The target was an ASCH domain-containing protein from Rhodobacterales, possibly a single domain of the full protein.

Target sequence: MTNRHKMTFVNPTFHPGLNITVRHGDKWARLARIGDLIEIDGPEGVISAPVAGLLHCAEIADIPDGIMALEHDTDARNHTGLRRILDDIYGPTDSGLREVTVVFLTIE

The binder was a nanobody (VHH), starting from this sequence: QVQLVETGGGLVQAGGSLRLSCATSGFTISDYEMGWYRQAPGKERELVASILFADISEYADSVKGRFTISRDNAKNTISLEMNSLKPDDTAVYYCNILGDSNRRKINWGQGTQVTVSS

Here is the predicted structure of the unmutated complex.
Amino acid sequence: MTNRHKMTFVNPTFHPGLNITVRHGDKWARLARIGDLIEIDGPEGVISAPVAGLLHCAEIADIPDGIMALEHDTDARNHTGLRRILDDIYGPTDSGLREVTVVFLTIE
Amino acid sequence: QVQLVETGGGLVQAGGSLRLSCATSGFTISDYEMGWYRQAPGKERELVASILFADISEYADSVKGRFTISRDNAKNTISLEMNSLKPDDTAVYYCNILGDSNRRKINWGQGTQVTVSS
Repeated sequence: MTNRHKMTFVNPTFHPGLNITVRHGDKWARLARIGDLIEIDGPEGVISAPVAGLLHCAEIADIPDGIMALEHDTDARNHTGLRRILDDIYGPTDSGLREVTVVFLTIE
Repeated sequence: QVQLVETGGGLVQAGGSLRLSCATSGFTISDYEMGWYRQAPGKERELVASILFADISEYADSVKGRFTISRDNAKNTISLEMNSLKPDDTAVYYCNILGDSNRRKINWGQGTQVTVSS
């Protein structure tokens, strides 16, 4: 059964094809499965994007540079920018390490 | 129209407890990550708790072990149970969808004032 999830985007900027969005913690790794649909409220309406993959990382730095280049938000296409964005939303972590889930989305 | 109405605030002595409630209408809360924020005078609004599933919640370090977020999907409400309150918890408390306040149909509510006296 394919589940549908709504995902909130502050800067919903997508390129055609494979994108990622990186989410704090492991919640999306537990919630979503490959083939599920993500509904996104964008400036030009609601779009649906299939989950093409999930990667759970114990720390932002564990995300390979090649995968980072797929981030939909140009401000988050490197590890420093991503950490700043997530620290702004959630506050900095005590350990300095931030557990994240990379959600791969296919955008037509 | 989407609305968020926060209630349950008040004046309480340090060490006391309060339970905040967020009544929502116009959307289904089980579809979103929801959060409680607070804003003290002269400070930025900060996230204090978030919930994605009924069992999946996270907390700011300053409130861990003292605050509990919960949701009732049937009533379309989110709650924040606050125990062991400190004067530093004094703020206006708001609920909202986490991380994206630019959705046109969802705006910040008026909030509910929590005042903790020493």

The site combined target helices (Lys27, Trp28, Arg30, Leu31, Ile89, Tyr90) with strands and loops, including the stretch around Thr8. Residues are numbered sequentially along each chain, not by an antibody scheme. All structures and effects were computed, and none was measured by experiment. Each candidate was compared with the template, the best design up to that point.

The first candidate changed serine 101 to glycine in the binder's CDR3, and the predicted strength of binding stayed about the same. Neither version could be placed reliably on the target, so the starting design remained the template.

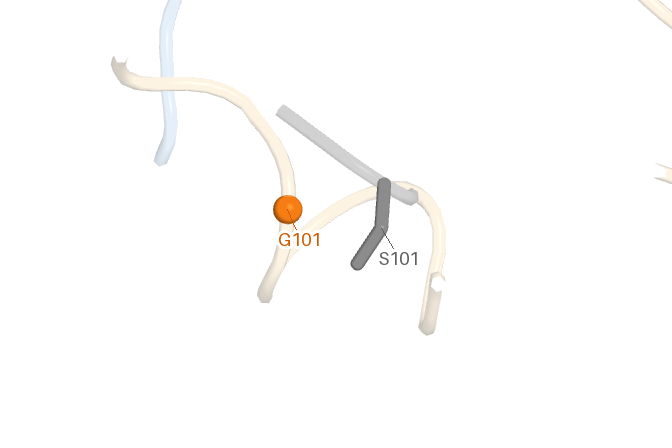
Serine 101 to glycine, with the old side chain gray and the new one orange; target residues, blue in close-ups, were too distant to draw here. These views use one predicted model apiece and draw its polar contacts as dashes; the discussion ignores those that don't recur across predictions.

Carrying leucine 98 to isoleucine, also in CDR3, the modelled complex appeared about as stable as the template. There was still no dependable pose to interpret, and the substitution was dropped.

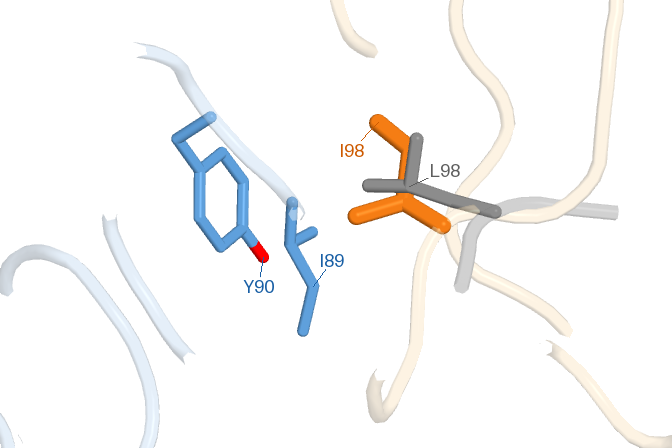
Leucine 98 to isoleucine, with target Ile89 and Tyr90.

The next candidate combined phenylalanine 53 to aspartate and glutamate 58 to aspartate in CDR2 with glycine 99 to alanine and arginine 103 to proline in CDR3. There was reason to expect much stronger binding, and it became the template. A defined pose emerged: Asp53 lay against target Leu31, Asp58 against Lys27, Ala99 against Thr8 and Pro103 against Ile89. Asp58 also sat near the target's like-charged Asp26 and Glu99. No single substitution could be credited.

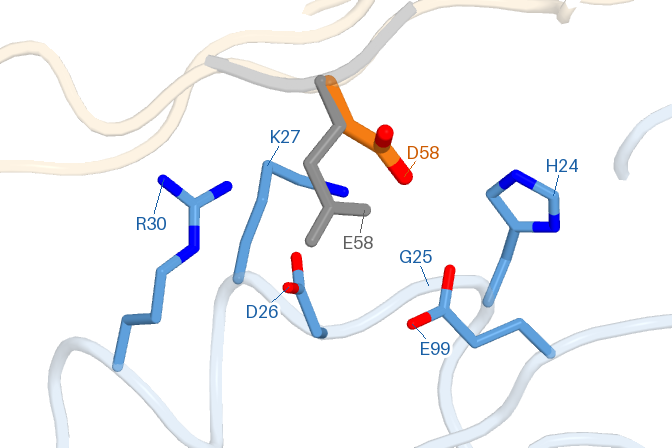
Glutamate 58 to aspartate, with the old binder laid onto the new pose beside target Asp26, Lys27 and Glu99.

With serine 50 to tyrosine, leucine 52 to isoleucine, aspartate 53 to asparagine and aspartate 58 to glutamate, all in CDR2, predicted affinity fell sharply. In the template, Ser50 hydrogen-bonded to target Lys27, and Leu52 nestled against Lys27, Trp28 and Leu31. The candidate had no reliable pose, perhaps because bulkier or differently branched side chains crowded this helix.

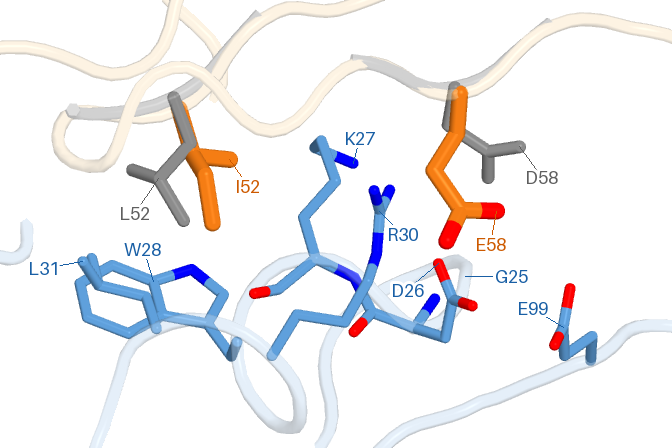
Aspartate 58 to glutamate and leucine 52 to isoleucine, laid onto the template's pose near target Lys27, Trp28 and Leu31.

Where proline 103 was changed to valine, computed affinity was preserved, and the template was kept. Valine gave up proline's contact with target Ile89, and the binder's hydrogen bonds to target Asp41 and Thr8 also disappeared. The proline therefore seemed dispensable.

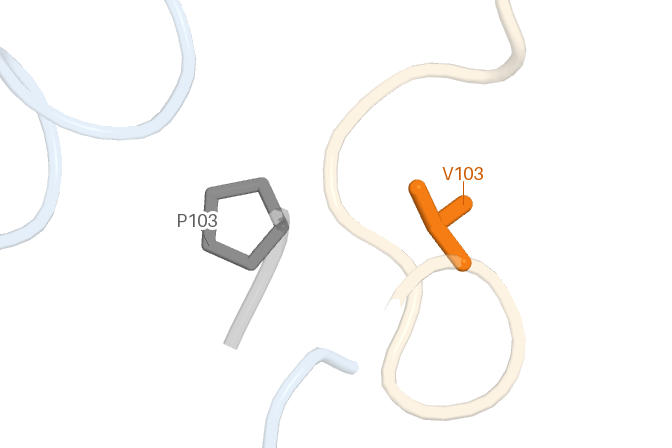
Proline 103 to valine, with the old binder laid onto the new pose and no target residue near enough to draw.

In silico, affinity declined steeply with aspartate 53 to arginine and isoleucine 56 to valine. Both original CDR2 residues touched target Leu31, and Ile56 also reached Lys27 and Arg30. The pose became uncertain. An arginine near this basic helix may have been repelled, although the pair did not isolate that effect.

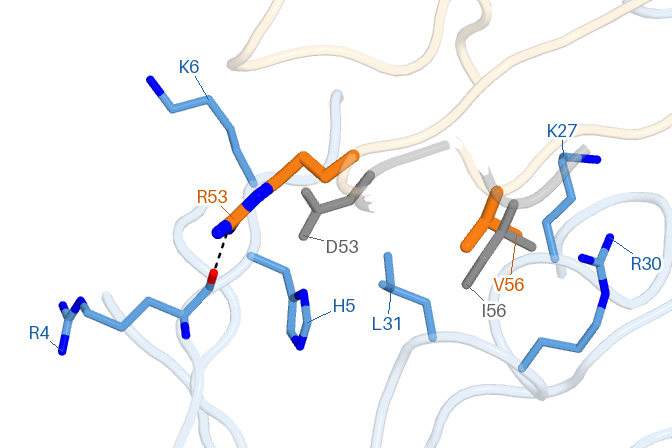
Isoleucine 56 to valine and aspartate 53 to arginine, with target Lys6, Lys27, Arg30 and Leu31.

For aspartate 53 to proline with aspartate 100 to glutamate, the predicted strength of binding shrank greatly. In CDR3, Glu100 kept the hydrogen bonds to target Thr8 and His72 and added one to Thr21. Pro53, however, left target Leu31, and binder Glu33 and Ser50 no longer rested against Lys27, suggesting that the damage lay along the helix.

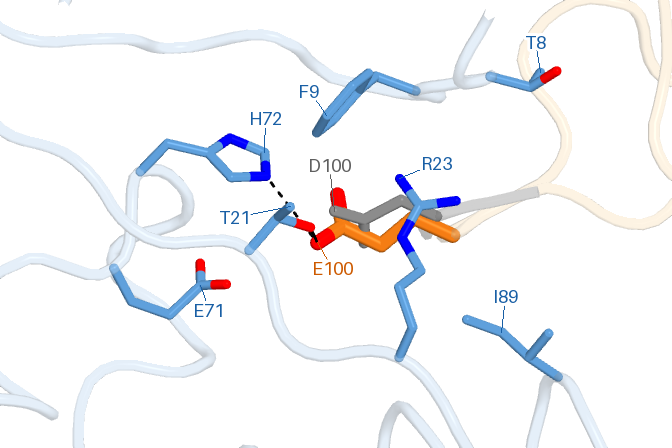
Aspartate 100 to glutamate, with target Thr8, Phe9, Thr21 and His72.

Carrying leucine 52 to lysine, the modelled complex appeared far less stable than the template. Leucine had covered target Lys27, Trp28 and Leu31, whereas lysine left no trustworthy pose. This largely hydrophobic patch, already bordered by a positive charge, probably could not accommodate another.

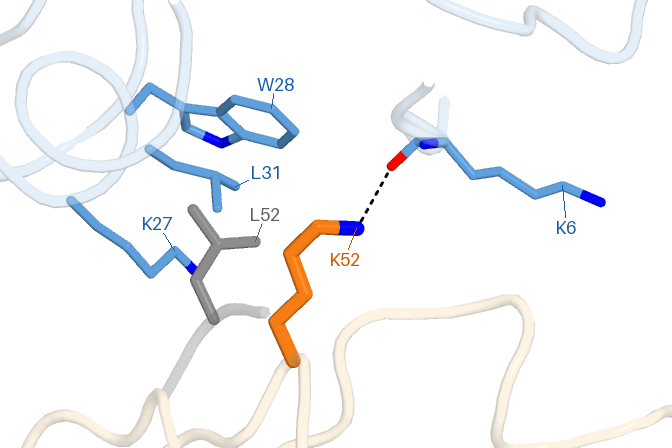
Leucine 52 to lysine, with target Lys27, Trp28 and Leu31.

Lysine 105 to glutamine, in CDR3, was expected to make binding neither stronger nor weaker. Lysine had no consistent partner, while glutamine reached target Val10, but binder Ser62 lost a hydrogen bond to target Asp94. The substitution was not kept.

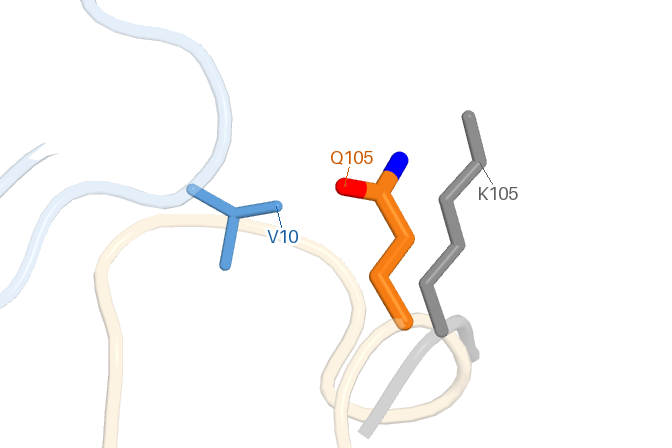
Lysine 105 to glutamine, with target Val10.

For leucine 98 to serine, predicted affinity stayed level, leaving the template unchanged. Leucine had leaned on target Tyr90, while the smaller serine only grazed it and Ile89, and some CDR1 contacts vanished. The contacts did not explain why this cost so little.

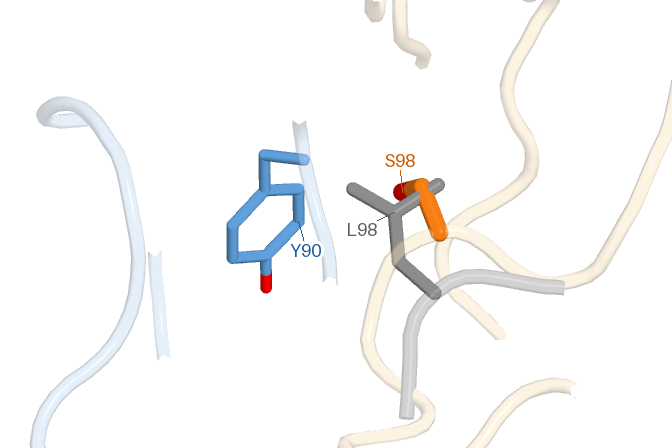
Leucine 98 to serine, with target Tyr90.

Where glutamate 33 was changed to isoleucine in CDR1, computed affinity dropped a long way. Glutamate had formed a salt bridge with target Lys27 and a hydrogen bond with Trp28. Isoleucine's side chain could supply neither, and the loss of a defined pose suggested that the carboxylate was an anchor.

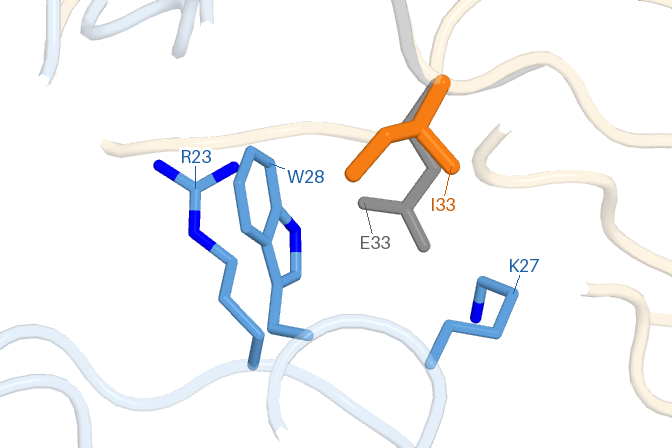
Glutamate 33 to isoleucine, laid onto the template's pose beside target Arg23, Lys27 and Trp28.

In silico, isoleucine 56 to tyrosine with aspartate 100 to phenylalanine lowered affinity greatly. Ile56 had fitted against the target helix, and Asp100 had hydrogen-bonded to target Thr8 and His72. No reliable pose remained; either aromatic ring might have been too bulky, and phenylalanine also removed a polar group.

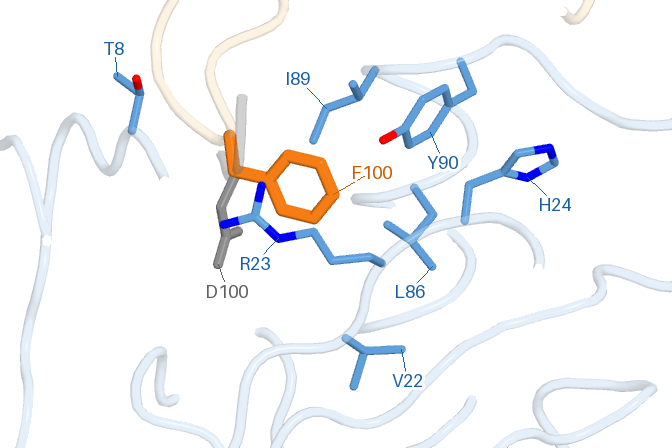
Aspartate 100 to phenylalanine, with target Thr8, Arg23, Ile89 and Tyr90.

For aspartate 31 to tryptophan in CDR1 with serine 57 to tyrosine in CDR2, the predicted strength of binding shrank. Tryptophan still touched target Lys6 but could not keep aspartate's salt bridge, a plausible cost. Position 57 retained its backbone hydrogen bond to target Arg30, though contacts shifted elsewhere.

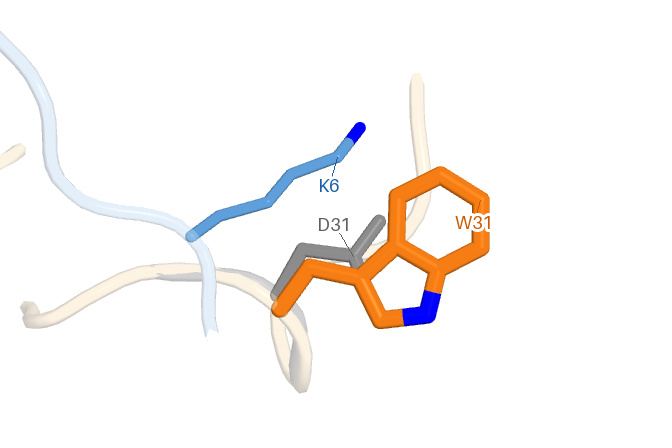
Aspartate 31 to tryptophan, with target Lys6.

Carrying serine 101 to glycine, now on the current template, the modelled complex appeared more stable, and the substitution was carried forward. Serine had brushed target Val10, Asn11, Asp73 and Ile89; glycine brushed only Val10 and Ile89. Contacts did not explain the gain, though glycine may have relaxed the loop. The same substitution had been neutral in the starting design, so its value depended on context.

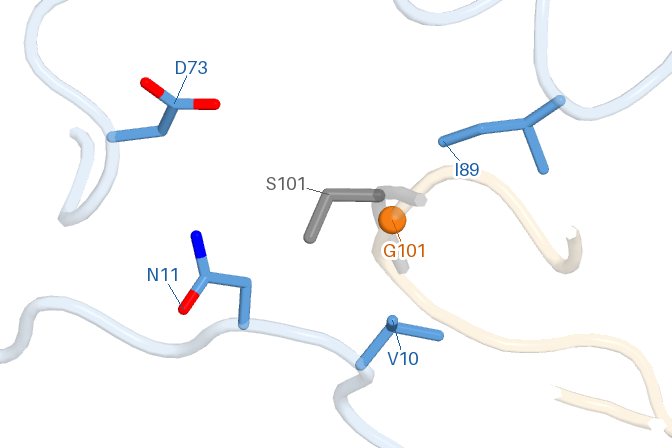
Serine 101 to glycine, with target Val10, Asn11, Asp73 and Ile89.

There was reason to expect that leucine 98 to valine with aspartate 100 to glutamine made binding much weaker. Valine scarcely reached target Tyr90, which also lost contact with binder Tyr37. Gln100 kept the backbone hydrogen bonds to target Thr8 and Val10 but lost the bond to His72. Since serine had been tolerated at 98, position 100 was the likelier cause.

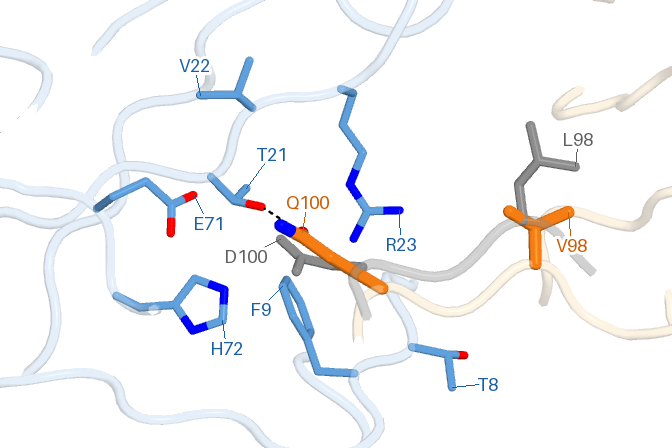
Aspartate 100 to glutamine and leucine 98 to valine, with target Thr8, Thr21 and His72.

For glycine 101 to proline with asparagine 102 to arginine, predicted affinity fell. Both CDR3 positions had made only glancing contacts; now proline met target Ile85 and Leu86, and arginine formed a salt bridge with Asp73. However, binder Asp100 lost its backbone hydrogen bond to target Val10, so a stiffer loop may have cost more than the new contacts repaid.

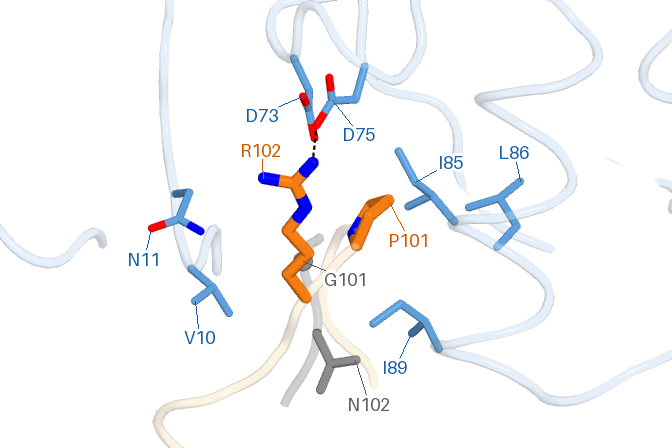
Asparagine 102 to arginine and glycine 101 to proline, with target Val10, Asp73, Ile85 and Leu86.

Where serine 57 was changed to aspartate, computed affinity climbed, giving a new template. The backbone hydrogen bond to target Arg30 persisted, and binder Pro103 regained contact with target Ile89. A negative charge near Arg30 and Lys27 may have helped, although no new salt bridge appeared.

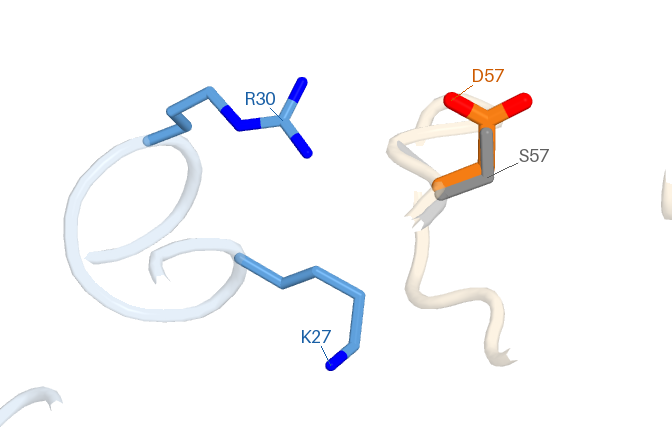
Serine 57 to aspartate, with target Lys27 and Arg30.

In silico, isoleucine 56 to valine with asparagine 102 to tyrosine improved affinity, and both were kept. Valine preserved the contacts with target Lys27, Arg30 and Leu31, suggesting that arginine 53 had been the problem in its earlier pairing. Where asparagine had skimmed target Val10, tyrosine lay against Pro12, Gly42 and Pro43, a surface suited to an aromatic ring. Binder Leu98 and Ala99 gained backbone hydrogen bonds to target Thr8, while some CDR1 contacts were lost.

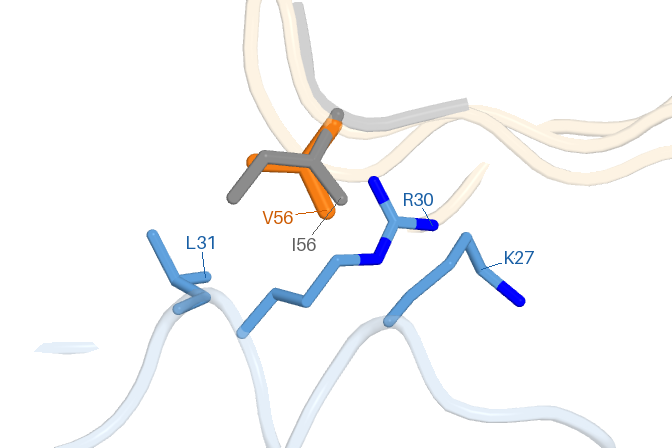
Isoleucine 56 to valine, with target Lys27, Arg30 and Leu31.

For tyrosine 102 to proline, the predicted strength of binding shrank. Proline left the target's Pro12 and Pro43 patch and only grazed Val10 and Ile89. The new hydrogen bonds to Thr8 disappeared, and returning CDR1 contacts apparently did not compensate. This single substitution supported a role for the tyrosine itself.

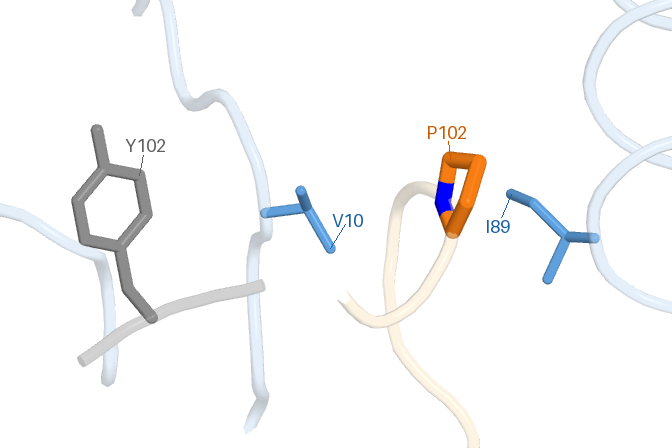
Tyrosine 102 to proline, with the old binder laid onto the new pose near target Val10 and Ile89.

The best design carried Asp53, Val56, Asp57, Asp58, Ala99, Gly101, Tyr102 and Pro103. It had a confidently modelled interface and was predicted to bind far better than the start.

Final sequence: QVQLVETGGGLVQAGGSLRLSCATSGFTISDYEMGWYRQAPGKERELVASILDADVDDYADSVKGRFTISRDNAKNTISLEMNSLKPDDTAVYYCNILADGYPRKINWGQGTQVTVSS

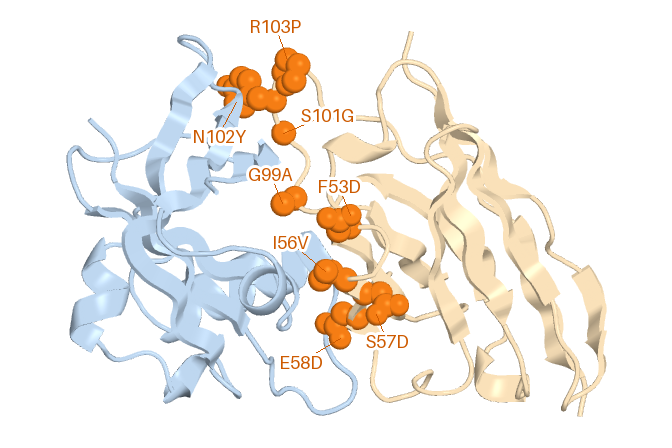
The final complex, with the target pale blue, the binder pale orange and side chains that differ from the start as orange spheres.

Overall, the predictions favored a binder that surrounded target Lys27 and its helix: a carboxylate at 33, leucine at 52, a modest aliphatic side chain at 56 and aspartate at 57, with Ser50 and Asp58 alongside. In CDR3 they favored backbone hydrogen bonding to target Thr8, aspartate at 100, glycine at 101 and tyrosine at 102 against the target's prolines. Binder framework residues Tyr37 and Leu47 held target Tyr90 but were never varied, while positions 98, 103 and 105 tolerated the single substitutions tried.

The predictions disfavored lysine at 52, isoleucine at 33 and proline at 102. Less certainly, because the evidence came from combined substitutions, they argued against arginine or proline at 53, aromatic bulk at 50 or 56, and replacing Asp100.